Tuning a nanobody against Thiomicrorhabdus cytochrome c

The surface this nanobody covers on cytochrome c from Thiomicrorhabdus is a patch of helices and loops rich in glycine, proline and methionine. It offers mostly nonpolar side chains and exposed backbone, with little charge.

Target sequence: MTKEVVEDAQAAVEASTETASAGVNGQQAYSTCIGCHGANGEGGVGPQLNNQAPADIVAKLEKYKAGEQMGPMTGMMAPMAQGLSSEQMEAIAAFIGAK

Starting nanobody: QVQLQESGGGLVAAGGSLRLSCAASGNIYNINVMGWYRQAPGKERELVASITDDGRTDYADSVKGRFTISRDNAKNTVYLAMASLKPEDTAVYYCAALSLRRDYYTGRPILSDAYWGQGTQVTVSS

In silico complex, binder last:
Amino acid sequence: MTKEVVEDAQAAVEASTETASAGVNGQQAYSTCIGCHGANGEGGVGPQLNNQAPADIVAKLEKYKAGEQMGPMTGMMAPMAQGLSSEQMEAIAAFIGAK
Amino acid sequence: QVQLQESGGGLVAAGGSLRLSCAASGNIYNINVMGWYRQAPGKERELVASITDDGRTDYADSVKGRFTISRDNAKNTVYLAMASLKPEDTAVYYCAALSLRRDYYTGRPILSDAYWGQGTQVTVSS
């Protein structure tokens, strides 16, 4: 009884701590991209993203981060990509890319 | 508020040249990137050239080597020099101006505002 109550409290604390320290959320990480790519990845200033495979999106972000010449958006996208971790790139791509 | 006025479009024979101009007026001091987009009939609008406030230029592969973007800061005007024009370059060309800011939480650049011109028609005949 006492041991079971402690374990229940420990599980609740761990769940609460896990929620409070939640890591990269794809939707949240995508928030800085909305202005150029649209809330649903439909495009605008930047190209449409919701028609690209998530793996392709990650590959492009990694190339921008590495400083590769990627076309006419390179000057804008390189600084953006430099602020992203690989985990954030994967989360963004999974959130906004084609299904 | 930024106003963009394109000029310089027209009809030109294949292999010919044109220079587009985009004059910016209004609260232009926060403009970080200017660019030229084009939209051909039945096609999606595409960015073909961009220039940053520190002078970096970038081009789509389809126009690289033929188009040159430049800026005259004294006149607040951006140019697109188009050479070796092809019928495939036929489109309405739009000037765009982009204002960026740093996102306070992430430190990443984000779009604050985008401004568009009304467009100028470029037609390349064979």

All structures and outcomes here are computed, and none has been confirmed by experiment. Residues are numbered sequentially along each chain, not by an antibody scheme.

At the outset, the binder's CDR2 and nearby framework lie against the target stretch from Pro72 to Gly75. Its CDR3 reaches across target residues including Thr32, Cys36, Val45 and Met80. Each candidate carries one or more swaps in the binder and is compared with the template, the best design so far.

1. With D58S/L98Y/P109H, predicted binding weakens sharply. In the template, CDR2 residue Asp58 hydrogen-bonds to the backbone of target Gly75 and rests on target Pro72 and Thr74. In CDR3, Leu98 lies against target Val45 and Met76, and Pro109 against target Pro79 and Met80. The candidate has no reliable pose, and with all these sites disturbed together, no single swap can be blamed.

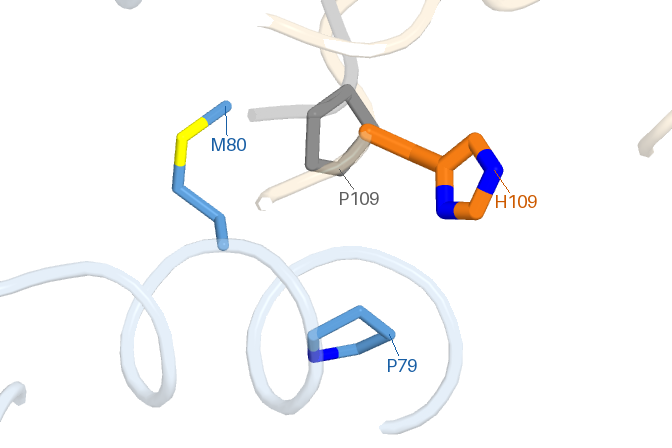
P109H near target Pro79 and Met80, overlaid on the earlier pose, with the old side chain gray, the new one orange and target residues blue. Dashes in these pictures mark polar contacts in a single prediction; some don't hold up in repeat predictions, and the text doesn't count them.

2. With R56K/P109A, the binder is expected to bind far less tightly. Lysine keeps the charge of CDR2 residue Arg56, which leans on target Gly75, while alanine removes the rigid ring that meets target Pro79 and Met80. Both swaps look mild, yet the complex cannot be modelled with confidence. Either or both may be responsible.

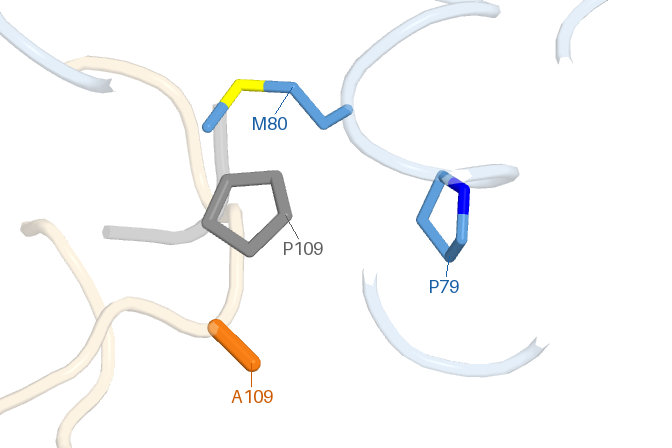
P109A with target Pro79 and Met80.

3. In the event of D58Q/L98S/P109E, predicted affinity for the target drops steeply. Serine and glutamate bring polar groups to CDR3 sites that face nonpolar target side chains, and glutamine alters the link to target Gly75. Each is a plausible liability, but no dependable pose emerges to tell them apart.

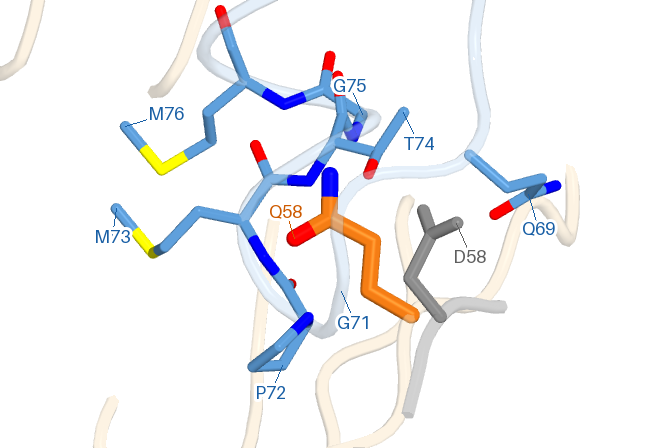
D58Q overlaid on the earlier pose, near target Gln69 and the stretch from Gly71 to Met76.

4. Once D58Q is introduced alone, the modelled interaction weakens greatly. This swap is therefore enough to lose a credible pose, even with binder Leu98 and Pro109 intact. Aspartate's short, charged side chain probably has the reach and geometry to accept a hydrogen bond from the target's Gly75 backbone, which the longer, neutral glutamine may not reproduce.

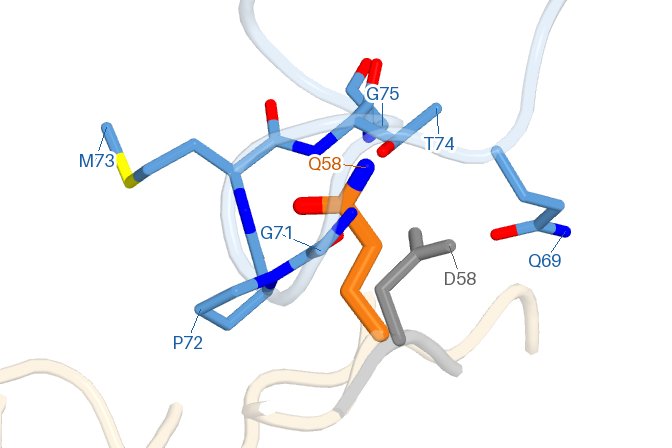
D58Q overlaid on the earlier pose, near target Gln69, Pro72, Thr74 and Gly75.

5. With T52M/P109M, predicted binding improves. CDR2 residue Thr52 has no consistent contact, whereas Met52 reaches target Gly75, where the lack of a side chain leaves backbone open to a flexible, nonpolar partner. Binder Met109 only grazes target Met80. Binder Asp103 also leaves target Thr32, and binder Arg108 leaves target Met80 and Gly83. The new contact at position 52 is the likelier source of the gain, though neither swap is tested alone. This candidate becomes the template.

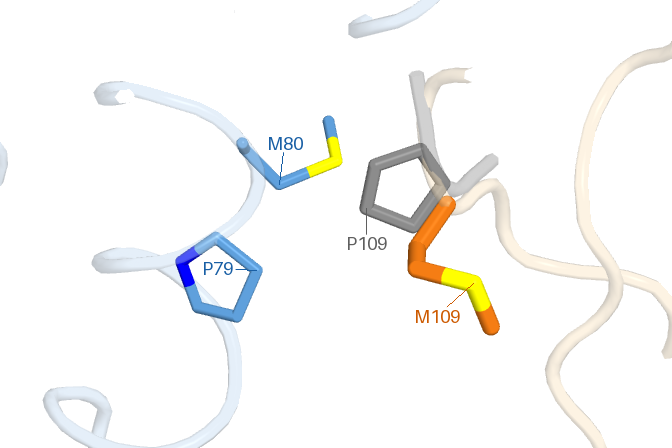
P109M with target Pro79 and Met80.

6. With M52R, the binder is expected to bind less tightly. Arginine still lies on target Gly75 and even adds a hydrogen bond to its backbone. That bond may not repay the cost of drawing a charged group out of water onto a largely nonpolar surface. The template keeps Met52.

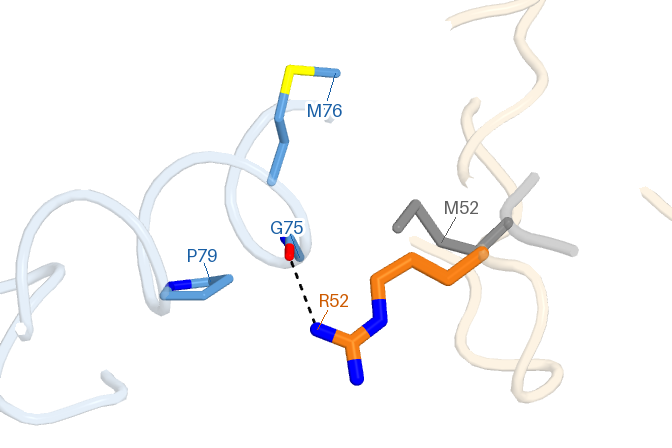
M52R with target Gly75, Met76 and Pro79.

7. In the event of L111F, affinity for the target will probably fall a long way. Phenylalanine at this CDR3 position meets the same target residues as leucine: Gly35, Cys36 and Val45. Nearby, however, binder Arg108 loses its hydrogen bond to the backbone of target Ala29 while picking up contact with target Gly83. The larger ring may fit poorly and nudge the loop, so leucine stays.

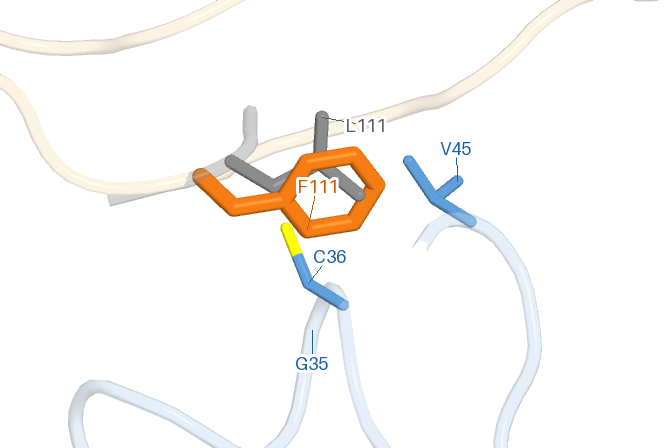
L111F with target Gly35, Cys36 and Val45.

8. Once R56N is introduced, the predicted interaction persists essentially unaltered. Binder Arg56 rests on target Gly75, and the shorter asparagine hardly reaches it. Neither that contact nor the positive charge seems to count for much here. With nothing gained, the template keeps Arg56.

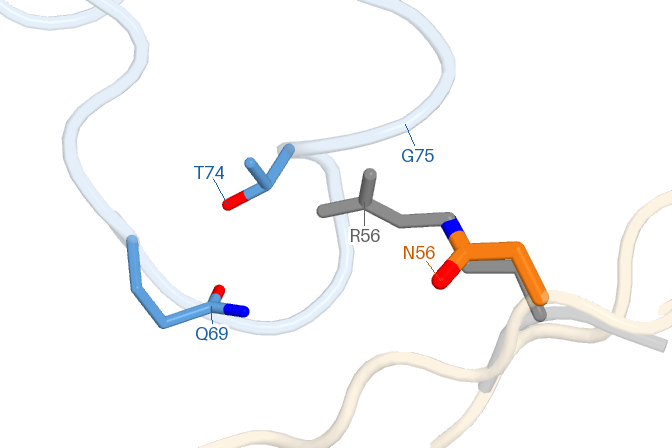
R56N with target Gln69, Thr74 and Gly75.

9. With Y29D/L100F/M109P, computed binding improves. In CDR3, Leu100 has no steady partner, but Phe100 settles against target Cys36 and Met76, sulfur-containing residues that suit an aromatic ring. The restored Pro109 again covers target Pro79 and Met80. Binder Arg108 regains target Gly83, while binder Leu98 gives up target Met76. CDR1 position 29 makes no lasting contact as either tyrosine or aspartate. The added CDR3 packing probably explains the gain, though the shares cannot be separated, and all three swaps enter the template.

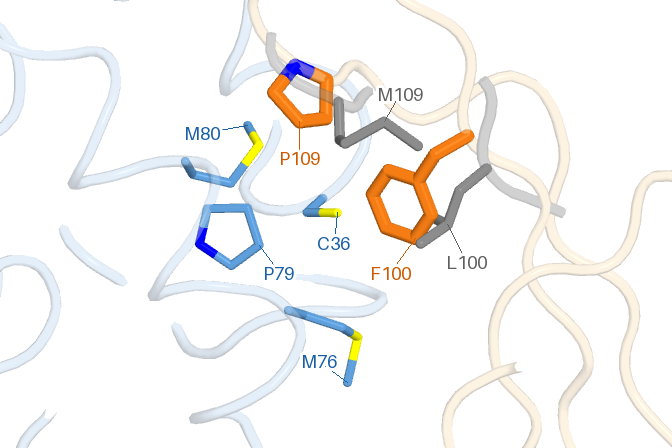
M109P/L100F with target Cys36, Met76, Pro79 and Met80.

10. With F100Y/D103G, the binder is expected to bind much less tightly. Tyrosine adds a hydroxyl to the ring lying on target Cys36 and Met76. Glycine removes a CDR3 side chain that touches target Thr32 in this template, and it frees the backbone. A buried hydroxyl or a looser loop could each do harm, but the pose is too uncertain to say.

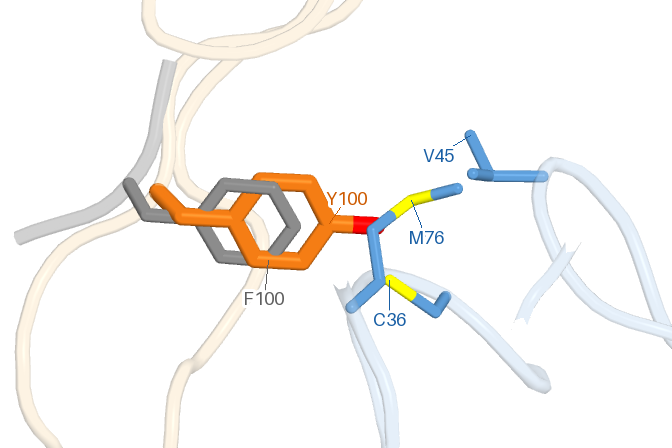
F100Y overlaid on the earlier pose, near target Cys36, Val45 and Met76.

11. In the event of S50W/D58A/R108L, predicted affinity decreases drastically. Each swap removes a hydrogen-bonding side chain. Binder Ser50 bonds to the backbone of target Pro72, Asp58 to that of target Gly75, and Arg108 to target Thr32 and the Ala29 backbone. No trustworthy pose remains, which suggests that added hydrophobicity cannot replace this set of polar anchors.

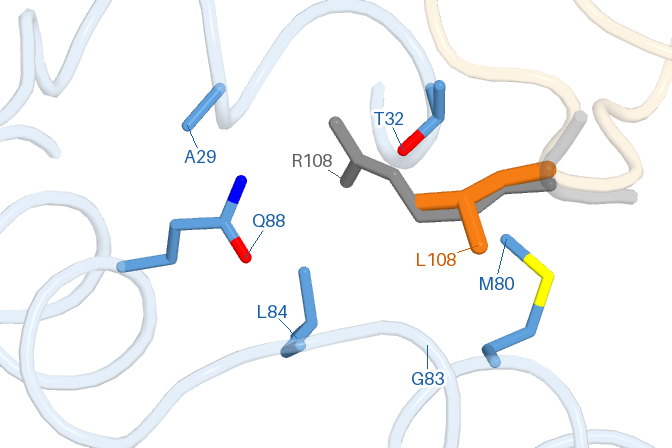
R108L with target Ala29, Thr32, Met80, Gly83, Leu84 and Gln88.

12. Once F100D/I110A/L111V is introduced, the modelled interaction weakens severely. Aspartate puts a charge where the ring meets target Cys36 and Met76. Alanine trims the CDR3 side chain on target Thr32, and valine shortens the one on target Gly35, Cys36 and Val45. The combined loss of nonpolar surface may be why the candidate finds no convincing pose.

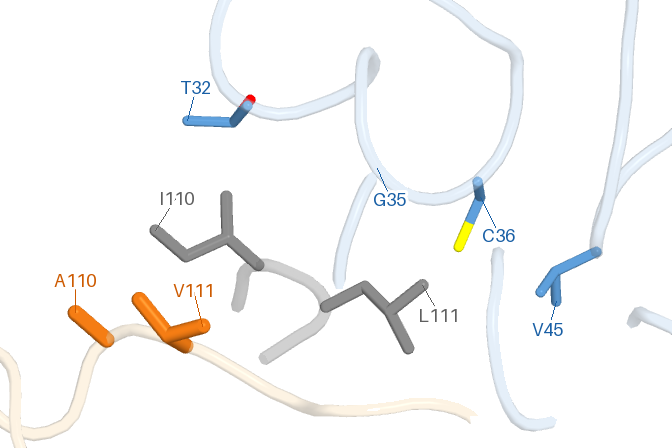
L111V/I110A overlaid on the earlier pose, near target Thr32, Gly35, Cys36 and Val45.

13. With P109R/L111Y, predicted binding weakens dramatically, and the binder's placement becomes uncertain. Arginine brings a charge to the site facing target Pro79 and Met80. Tyrosine puts a ring at binder position 111, where phenylalanine has already fared badly. That precedent casts suspicion on the tyrosine without clearing the arginine.

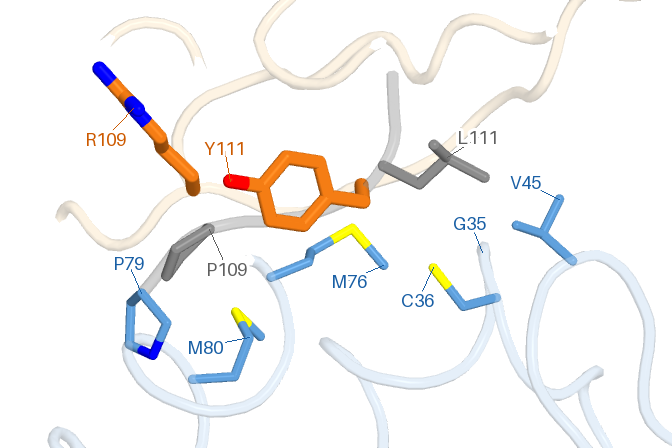
L111Y/P109R with target Gly35, Cys36, Val45, Met76, Pro79 and Met80.

14. With R108E, the binder is expected to bind far less tightly. Besides its hydrogen bonds to target Ala29 and Thr32, binder Arg108 lays its long side chain against target Thr32, Gly83 and Leu84. Glutamate is shorter, oppositely charged and unable to donate a hydrogen bond to a backbone carbonyl. This swap alone leaves no reliable pose, pointing to Arg108 as an anchor.

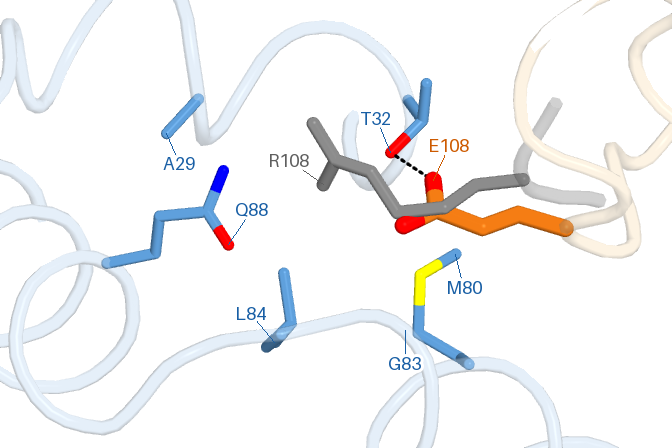
R108E with target Ala29, Thr32, Met80, Gly83, Leu84 and Gln88.

15. In the event of L98D/F100I, affinity for the target will probably plunge. Aspartate replaces the leucine that sits on target Val45, and branched isoleucine replaces the flat ring on target Cys36 and Met76. The model yields no firm pose. A charge against valine and a poorer fit at binder position 100 are both reasonable explanations.

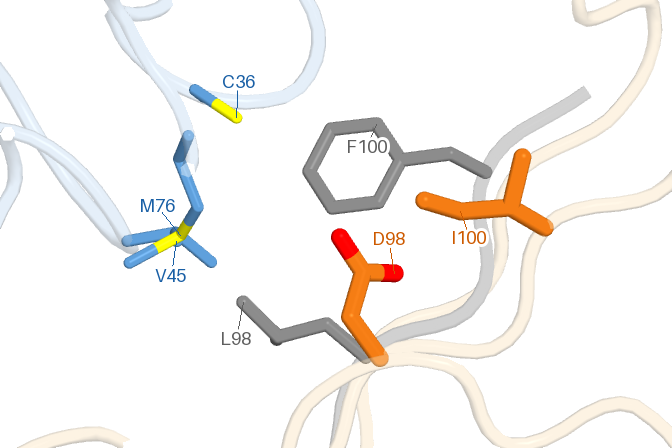
L98D/F100I overlaid on the earlier pose, near target Cys36, Val45 and Met76.

16. Once I110F is introduced, the predicted interaction strengthens. Both the old and the new side chain lie on target Thr32, so the contacts alone do not explain the gain. The broader ring may cover the threonine more fully or help steady CDR3. Phe110 joins the template.

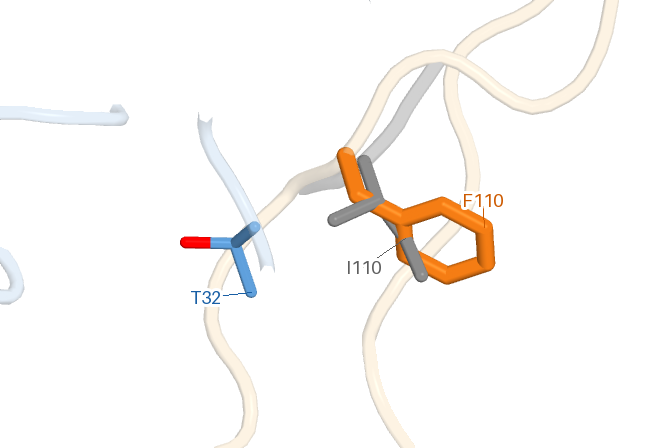
I110F with target Thr32.

17. With M52A/L111A, computed binding weakens greatly. Alanine is probably too short to keep either the contact of binder Met52 with target Gly75 or that of binder Leu111 with target Gly35, Cys36 and Val45. CDR2 and CDR3 are pared back together, and with no secure pose their separate costs are unknown.

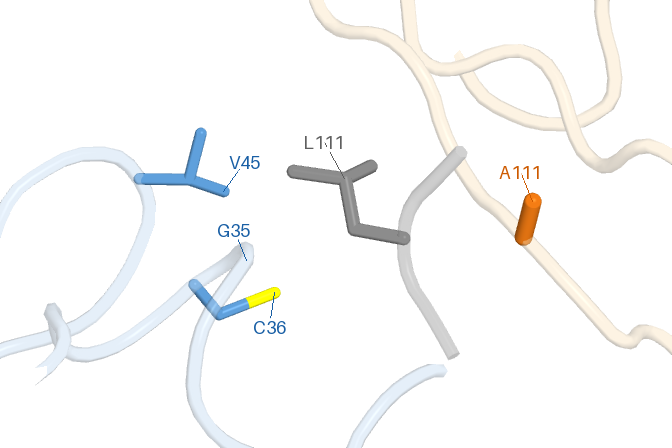
L111A overlaid on the earlier pose, near target Gly35, Cys36 and Val45.

18. With Y59F/D103G/L111G, the binder is expected to bind much less tightly and has no well-defined pose. CDR2 residue Tyr59 only brushes target Gly71 and Pro72, and binder Asp103 now just skims target Thr32. Losing the well-packed Leu111 side chain is thus the leading suspect, although the new glycines could also slacken CDR3.

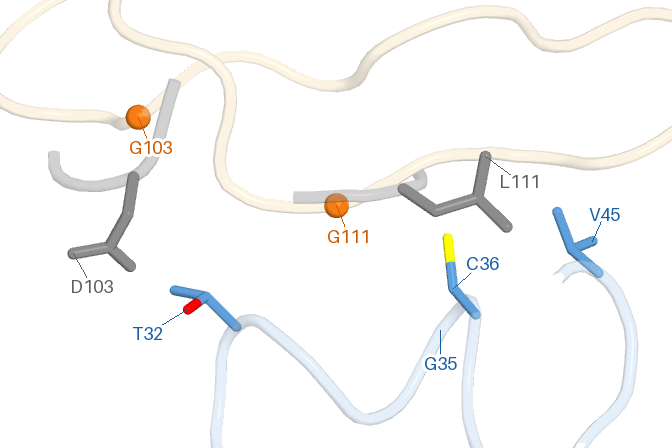
L111G/D103G overlaid on the earlier pose, near target Thr32, Gly35, Cys36 and Val45.

19. In the event of D58Y/Y59W/F110N, predicted affinity decreases steeply. Binder Tyr58 lies along target Pro72, Thr74 and Gly75 but lacks the hydrogen bonds that Asp58 makes in this template to target Gln69 and the Gly75 backbone. Binder Arg56 also loses hold of target Thr74 and Gly75. Trp59 stays at the fringe, and Asn110 meets target Thr32 with a smaller, polar side chain. The lost bonds and the lost ring at position 110 may both contribute.

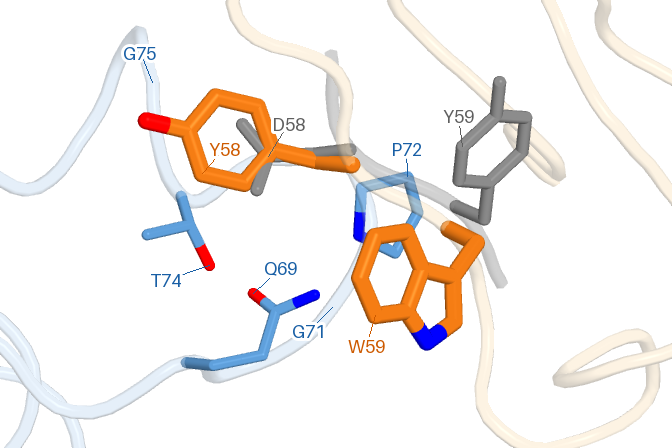
D58Y/Y59W with target Gln69, Gly71, Pro72, Thr74 and Gly75.

The best design overall is candidate 16, which differs from the start by Y29D/T52M/L100F/I110F. It has a confidently modelled interface and is predicted to bind far more tightly than the starting nanobody.

Final nanobody: QVQLQESGGGLVAAGGSLRLSCAASGNIDNINVMGWYRQAPGKERELVASIMDDGRTDYADSVKGRFTISRDNAKNTVYLAMASLKPEDTAVYYCAALSFRRDYYTGRPFLSDAYWGQGTQVTVSS

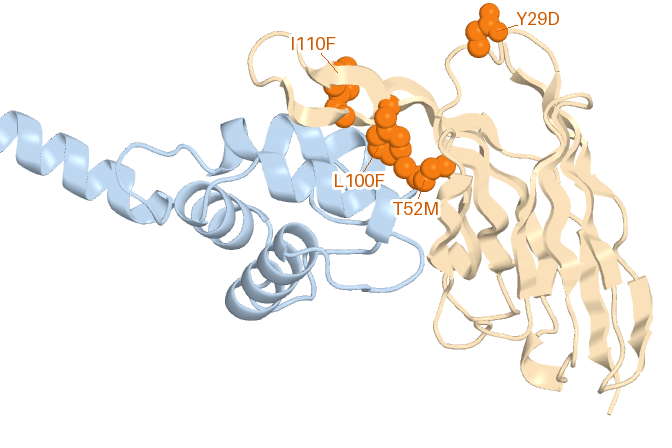
The whole final complex, with the target pale blue, the binder pale orange and the side chains that differ from the start as orange spheres.

For this target, the predictions favor a few precise polar anchors surrounded by well-fitted nonpolar side chains. The clearest anchors are binder Asp58, a short acid bonding to target Gln69 and the Gly75 backbone, and binder Arg108, a long donor reaching target Ala29 and Thr32. Binder Ser50 and Tyr37 add backbone bonds at target Pro72 and Val45, though neither is tested alone.

Around them, the predictions favor methionine at binder position 52 over target Gly75, phenylalanine at 110 on target Thr32, and leucine at 111 against target Gly35, Cys36 and Val45. On evidence from combined swaps, they also favor leucine at 98 on target Val45, phenylalanine at 100 on target Cys36 and Met76, and proline at 109 on target Pro79 and Met80. Binder position 56 tolerates asparagine.

The changes to avoid are replacing either main anchor, putting charge on the nonpolar contacts, and enlarging binder Leu111 to a ring. Shrinking that leucine also looks risky, though it is only tried alongside other swaps.